# Reshaping a nanobody against a Bacillus AsnC/Lrp protein

Our target was a Bacillus protein containing the ligand binding domain of an AsnC/Lrp transcription regulator: MKNTVIQTKSAHMIGTENSVKETTTNSLQAILEIKVKEGQYQEFMGCILLETNIEFCYRVTGKTDFIAKIIIADLKELEEFVDNYSSVAQIVSNLIIFKTNTNFDLAEN

The starting binder was this nanobody: QLQLVESGGGLVQAGGSMRLSCAASGTISVYHWGWHRQAPGKQRELVARISDDGTYYDDSVKGRFTISRDNTKNTVYLQMNSLKVEDTAVYYCAAVVAVDPDGTLWVAYWGQGTQVTVSS

Predicted starting complex, target first:
């Protein structure tokens, strides 16, 4: 199975590169483990690409079909998101507690 | 390549109605349409979505807004009734298509946006 990265083609639609300012400090972030229900791949893809608060969504190997990152205002919004997808996917959400600010020098001297 | 052309925006009094239209150029059939909006200083949000499997509406517009489409014209519509000042935003249409025959690569195309201003 090929690994496919979901991409948004219209650069004009994302806010400028500086849109991640203070609003992200008052929000929650979660990693979503997404298992698409049988026969629902096209519907899932159509829905997820219209979401504006998904930072990334990768097709992955293993037990889940996609790994995604969502930015939401609170836990109620996360629950509503998961419920809205319940007909097309099983979603396990993993709330991000904090992000380690480790710099991995993969391409520099 | 798909281009989207929005029309129908403008100024309207609170309580009024407005209809937005968005037509896709070309012969590619659109599977999923969306209407999004972005108010000043806010992030873009999904307002409504339509596909063969049904419709979705954000809770803030349920009962007031209706998304519909005409597949023969490759066009999506948003009927907005009982408009409120908080509906003031730039409204964008979006179209999602599979760009490969196997349906493994999916792309969302976006319109340039149309301003809707609701005055009190």

Every structure and binding effect here was predicted by a model, and none was measured. Residues are numbered sequentially along each chain, without an antibody scheme, and belong to the binder unless marked as the target's.

Let us begin with the site. It centred on a target helix bearing Q42, E43, M45, G46, C47, L49 and L50, followed by E51 and T52 in a loop: a largely nonpolar patch between two acids. From the nanobody's CDR3, V96 and W106 lay against this helix. H32 in CDR1 and S51 in CDR2 hydrogen bonded to target E43, while R49 in CDR2 formed a salt bridge with target E51. The framework joined in too, with H36 and R44 hydrogen bonding to target L50 and T52, respectively.

Each mutant was compared with the best design up to that point, which we will call the parent sequence.

## A108L

The first change, A108L in CDR3, was predicted to stabilize the complex. Alanine had only brushed target S10 and L49. With leucine the pose shifted, and the backbone at 108 hydrogen bonded to the backbone of target T4. Notice that the side chain took no part in that bond, so its bulk probably helped indirectly, by settling the loop beside the target's N-terminal strand. This mutant became the parent sequence.

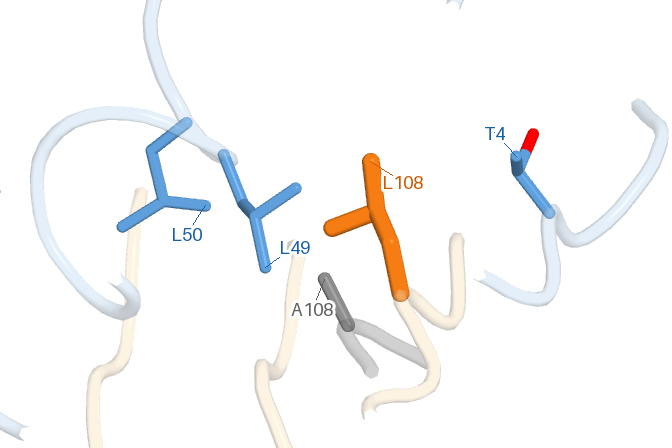
A108L beside target T4, L49 and L50, with the old side chain gray, the new one orange and target residues blue, as in all close-ups. Dashes in these pictures mark polar contacts in a single prediction; the text goes by what most predictions agree on, which may be fewer bonds.

## V99L+V107A

Two CDR3 changes together, V99L+V107A, gave a better predicted binder. V99 had lacked a steady contact, and leucine just reached target V5. Position 107 grazed target T4 and V5 both before and after. Nearby, L105 gained packing against target V5, hinting at a closer fit along the strand, though neither change could be credited alone. Both were carried forward.

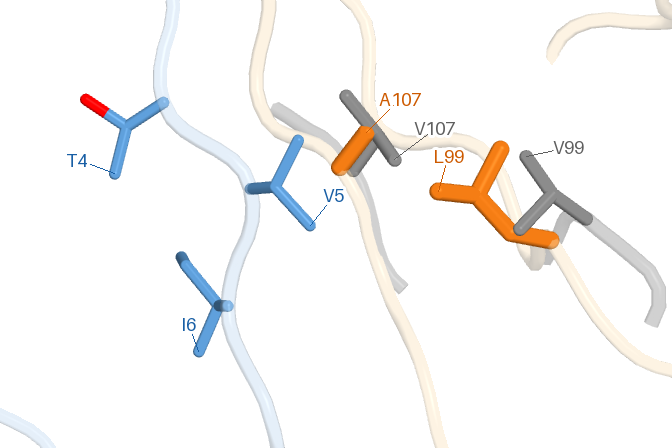
V99L+V107A with target T4, V5 and I6.

## S51K

In CDR2, S51K was predicted to destabilize the complex severely. Serine's hydrogen bond to target E43 gave way to packing and a salt bridge, which sounds like a fair exchange. But H32 and D53 both stopped packing on that glutamate. The long lysine may have disturbed a snug arrangement that complementary charge could not make up for. Serine stayed.

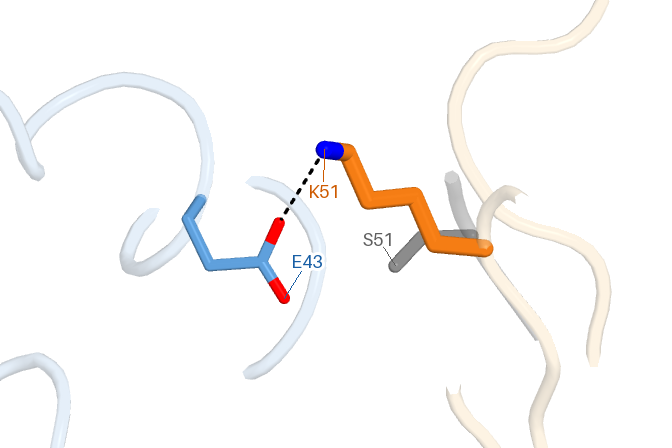
S51K facing target E43.

## Y31S+L108A

Y31S+L108A left predicted binding about where it was. In CDR1, serine gave up the tyrosine's packing on target Q42. Alanine at 108 lost the backbone bond to target T4 and only skimmed target L49, while V96 gained contact with target G46. The contacts did not explain why undoing the leucine cost so little here; the two changes may have offset each other. The parent sequence was kept.

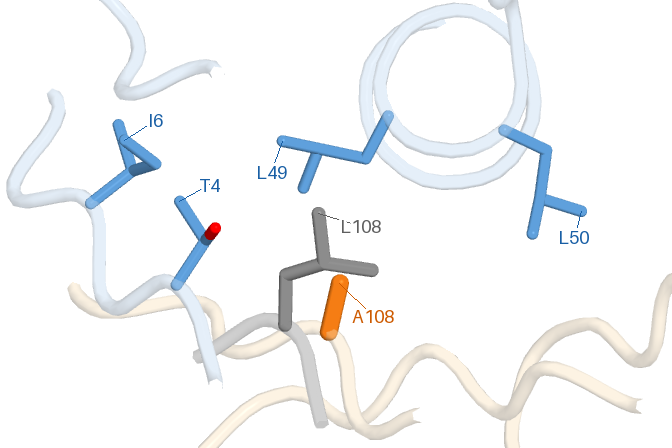
L108A among target T4, I6, L49 and L50.

## Y31I

Y31I made a poorer predicted binder and was dropped. Where the tyrosine had rested against target Q42, isoleucine hardly reached it. Serine had also lost that contact in the previous mutant, however, so this was at most a partial explanation. Perhaps a side chain branched so near the backbone suited CDR1 less well.

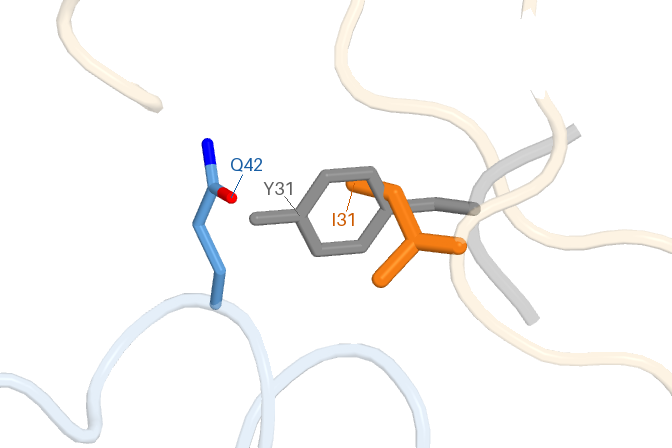
Y31I next to target Q42.

## R49G

Removing a CDR2 side chain with R49G produced a far poorer predicted binder. Arginine had done two jobs, lying along target C47 and L50 and pairing its positive tip with target E51. Glycine could offer neither, and the mutant could not be placed reliably on the target, so we had no new contacts to examine. Arginine remained.

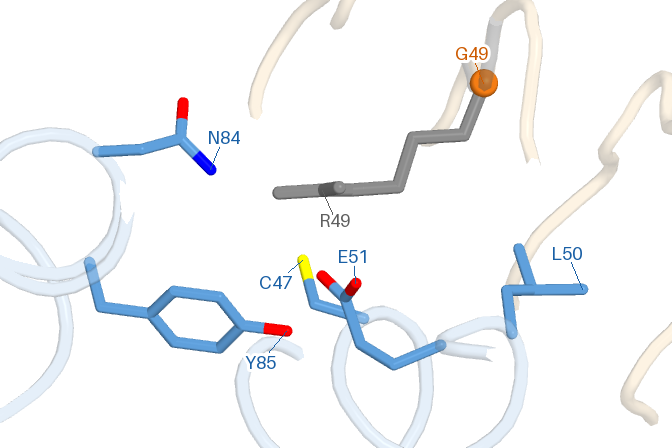
R49G laid onto the parent's pose, with target C47, L50, E51, N84 and Y85.

## V96L+L99G

Back in CDR3, V96L+L99G was predicted to destabilize the complex greatly. V96 had sat against target L49 and L50, whereas leucine met target G46 and L49. Glycine at 99 lost a faint contact with target V5, and L105 stopped packing there too. Crowding at the helix or a looser loop could have been responsible, and neither change was kept.

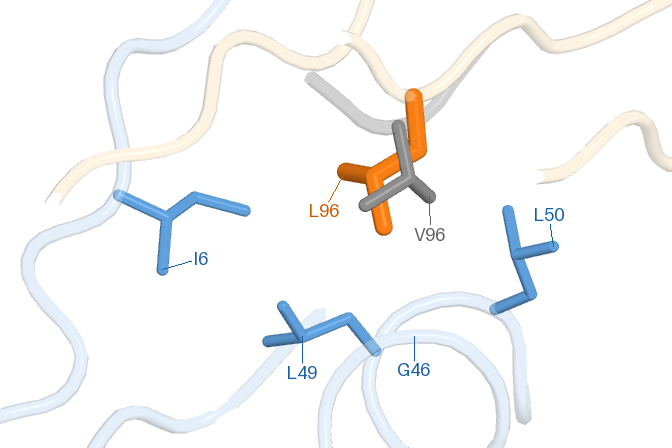
V96L with target I6, G46, L49 and L50.

## R49F

With R49F, the nanobody became a much poorer predicted binder. This mutant separated arginine's two jobs for us: phenylalanine still covered target C47 and L50, but the salt bridge to target E51 was gone. Taken with the glycine result, that suggested packing alone was insufficient and the charge pair mattered. The parent sequence stood.

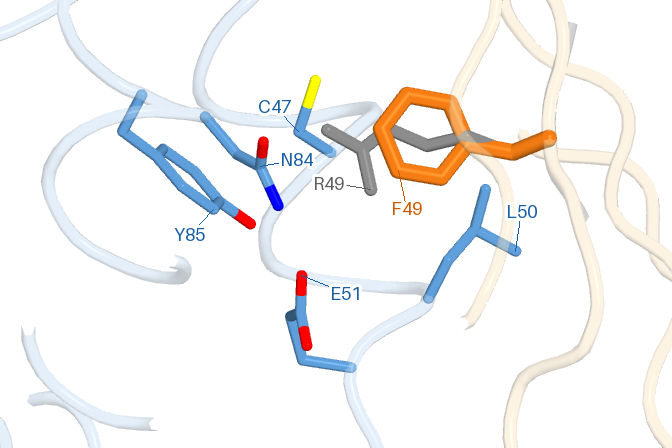
R49F with target C47, L50, E51, N84 and Y85.

## L108Y

L108Y was predicted to destabilize the complex. The backbone bond to target T4 disappeared, and tyrosine made only glancing contact with target A11, L49 and L50. The pose shifted, bringing a hydrogen bond from R49 to target N84 but separating Y31 from target Q42 and H32 from target C47. The ring probably fitted poorly in the earlier pose, and leucine was retained.

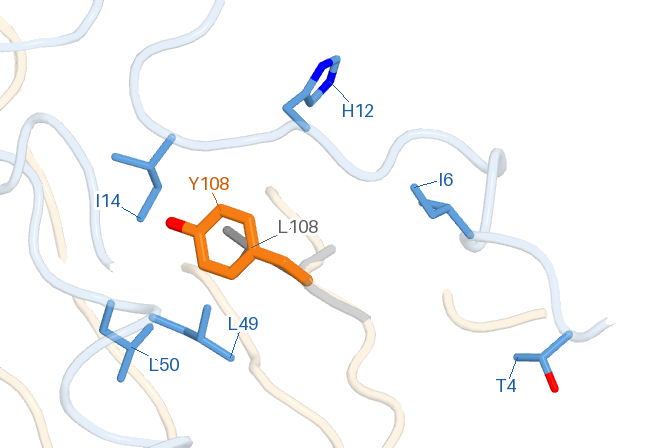
L108Y among target T4, I6, H12, I14, L49 and L50.

## L108S

A small polar residue at the same position, L108S, gave a far poorer predicted binder. Again the bond to target T4 went and the pose moved, leaving serine just within reach of target T8 and L49. R44 and Y92 also came away from target M1, and G103 lost its hydrogen bond to target T8. Leucine, which stayed, seemed to support contacts well beyond its own.

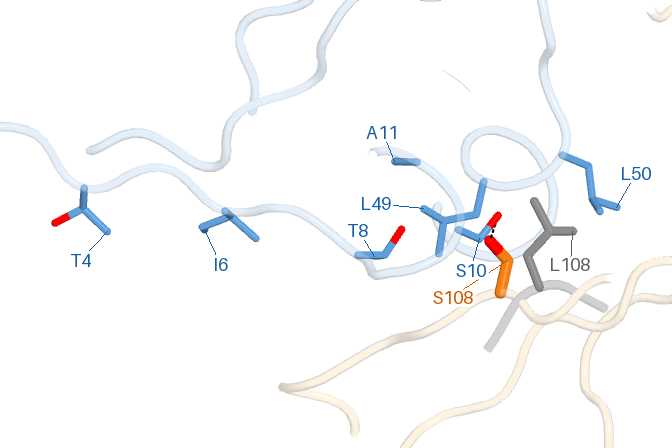
L108S with nearby target residues, including T4, T8 and L49.

## Y109L

One step along CDR3, Y109L was predicted to make the complex less stable. Tyrosine had leaned on target N3, while leucine found no lasting partner. The contacts of R44 and Y92 with target M1, and of G103 with target T8, vanished here as well. The broad ring may have helped hold the target's N-terminus in place, and it was kept.

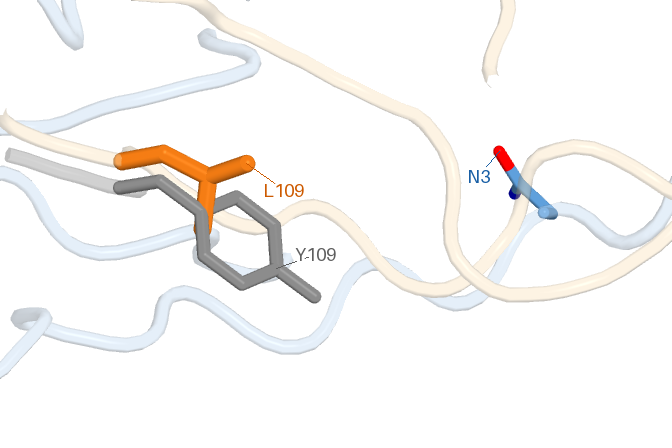
Y109L beside target N3.

## W106V

The CDR3 mutant W106V was a poorer predicted binder. Tryptophan had linked two parts of the target, bonding through its backbone to target I6 while its side chain covered target Q42, M45 and L49. Valine preserved the backbone bond but packed against target I6 and T8 instead. It was presumably too short to reach the helix, and the change was discarded.

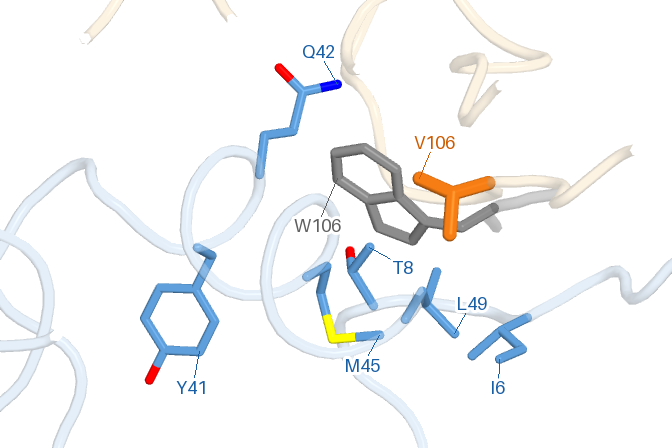
W106V with target I6, T8, Y41, Q42, M45 and L49.

## A94D+T104I+W106I

The triple CDR3 change A94D+T104I+W106I was predicted to destabilize the complex severely, and no dependable pose emerged. In the parent sequence, A94 had brushed target L50, T104 had bonded to the backbone of target T8 and touched target K9, and W106 had spanned strand and helix. Losing the tryptophan plausibly hurt, as might a charge beside a leucine, but the effects could not be separated. None was carried forward.

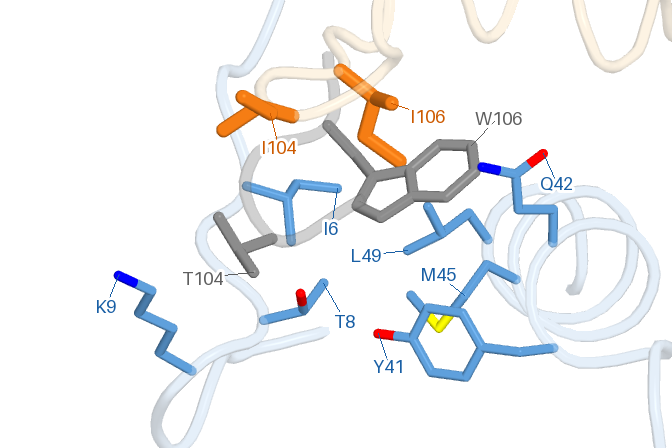
T104I+W106I laid onto the parent's pose, with target residues including I6, T8, K9, M45 and L49.

## Y31S+D53A+L105E

With one change in each CDR, Y31S+D53A+L105E was predicted to stabilize the complex. Serine again gave up the contact with target Q42. D53 had held a negative charge close to target E43, and alanine kept the packing without that repulsion. L105 had lain against target V5 and Q7; glutamate left the valine but stayed on the glutamine and hydrogen bonded to it. Charge relief and the new bond were both reasonable explanations, although no mutant isolated either. All three changes entered the parent sequence.

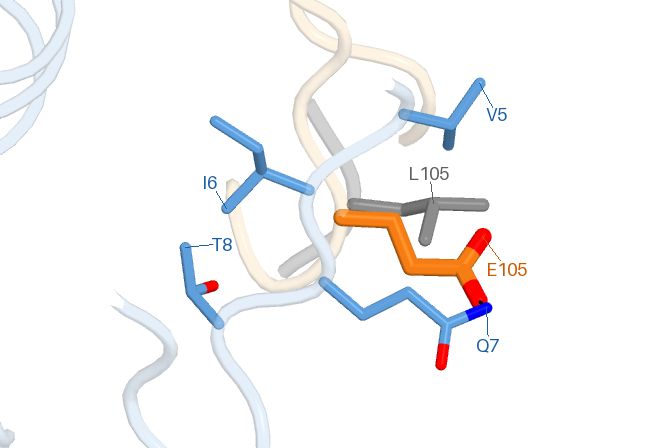
L105E alongside target V5, I6, Q7 and T8.

## S51Y+L108H

Against that new parent sequence, S51Y+L108H was a much poorer predicted binder. Tyrosine pressed on target E43 and C47 in place of serine's hydrogen bond. Histidine bonded to the backbone of target L49, but lost the leucine's backbone bond to target T4 and its packing on target I14. Both positions had already proved sensitive on their own, so either could have contributed, and neither change was kept.

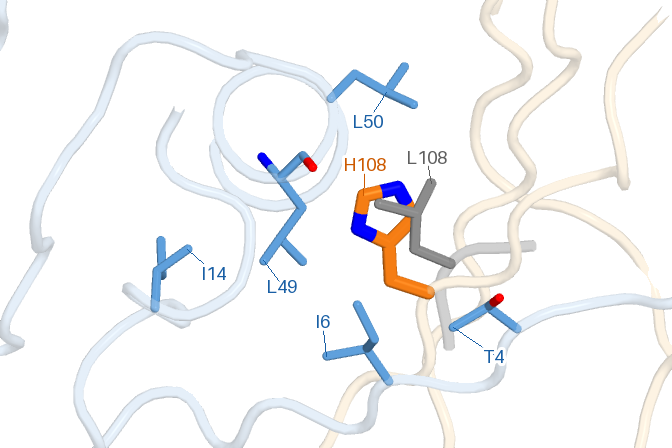
L108H among target T4, I6, I14, L49 and L50.

## A107S

A107S made no appreciable difference to the predicted stability of the complex. Alanine had only skimmed target T4, V5 and I6, and serine held no steady contact. Although it sat between two well-connected CDR3 residues, this side chain apparently contributed little. Alanine stayed.

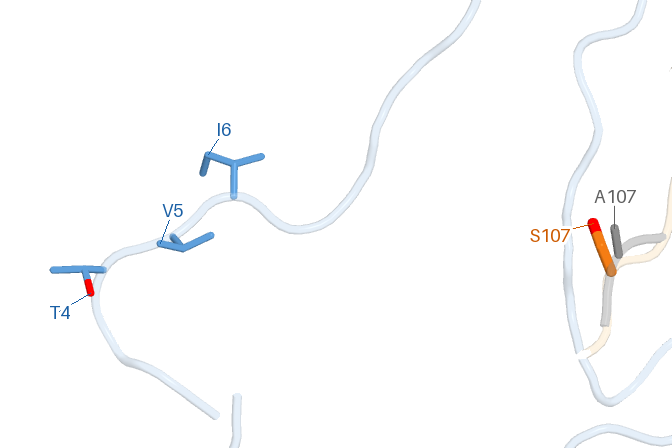
A107S near target T4, V5 and I6.

## A94L

At the base of CDR3, A94L gave neither a better nor a poorer predicted binder. Leucine packed against target L50, which alanine had scarcely reached, but H36 moved its packing from target L50 to T52. One contact seemed simply to have replaced another, and the parent sequence was unchanged.

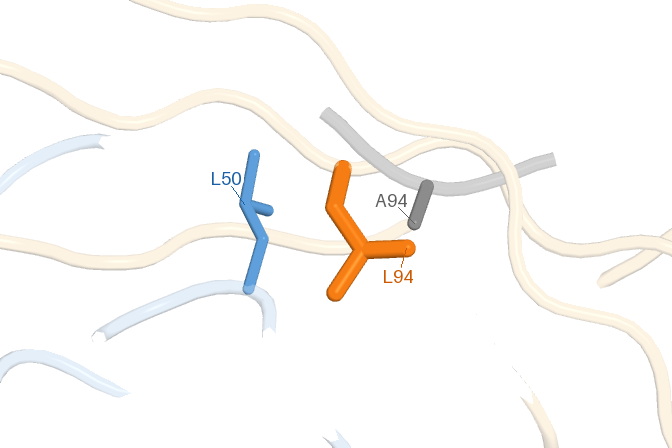
A94L next to target L50.

## E105T

Predicted binding held roughly level with E105T. Glutamate's hydrogen bond and packing with target Q7 gave way to light contacts with target V5, I6 and Q7. That suggested the bond was dispensable, and cautioned us against crediting it for the gain from Y31S+D53A+L105E. Glutamate remained.

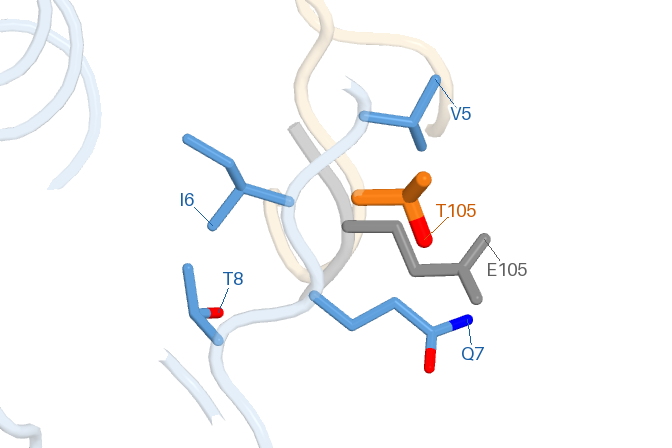
E105T alongside target V5, I6, Q7 and T8.

## S51D

S51D was predicted to destabilize the complex and was not kept. Aspartate replaced the hydrogen bond to target E43 with a nearby like charge, and A53 lost its packing on that residue. Repulsion was the likely cause. Together with the lysine and tyrosine mutants, this pointed to a preference for a small, neutral hydrogen bond donor.

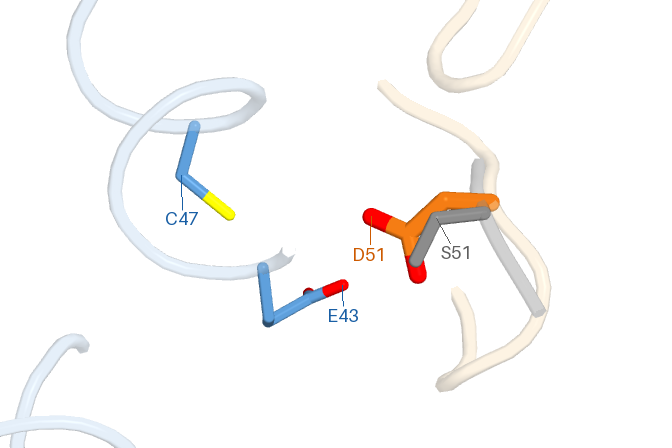
S51D with target E43 and C47.

## What this target wanted from a binder

The best design overall carried Y31S+D53A+V99L+L105E+V107A+A108L. It was a far better predicted binder than the starting nanobody, and its interface was modelled with confidence.

Here is its sequence: QLQLVESGGGLVQAGGSMRLSCAASGTISVSHWGWHRQAPGKQRELVARISDAGTYYDDSVKGRFTISRDNTKNTVYLQMNSLKVEDTAVYYCAAVVALDPDGTEWALYWGQGTQVTVSS

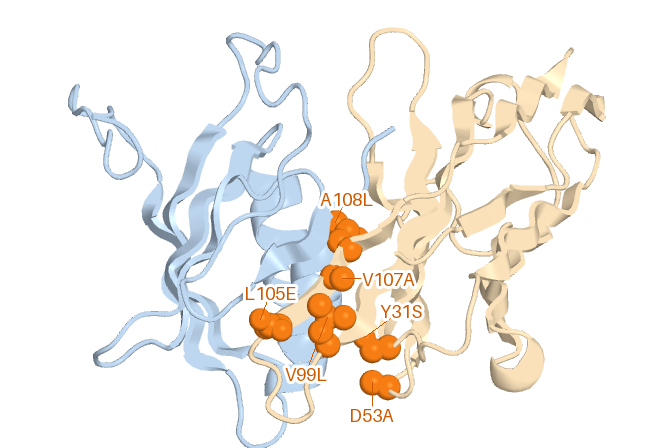
The whole final complex, with the target pale blue, the binder pale orange and the side chains that differ from the start as orange spheres.

So what should we take away? The predictions favored a binder that held two surfaces at once. At the target's helix and adjoining loop, they favored arginine at 49 to pair with target E51, and serine at 51, alongside H32, to hydrogen bond with target E43. Tryptophan at 106 supplied a large ring for target Q42, M45 and L49, while the compact V96 and framework H36 met target L50.

Along the target's N-terminal segment, the favored designs paired the backbones of 104, 106 and 108 with target T8, I6 and T4, like neighbouring strands in a sheet. A medium-sized nonpolar leucine at 108 and an aromatic tyrosine at 109 appeared to support that arrangement, although alanine at 108 was tolerated together with Y31S. There was some latitude elsewhere, with leucine accepted at 94, threonine at 105 and serine at 107.

The predictions argued against an acid or a long side chain at 51, losing the positive charge at 49, shrinking the rings at 106 or 109, and placing serine or tyrosine at 108. A neutral residue at 53, beside target E43, also looked preferable, though it was only tested with other changes. Above all, they favored keeping the surrounding contacts intact: even a new salt bridge to target E43 came with poorer predicted binding when the packing around it was lost.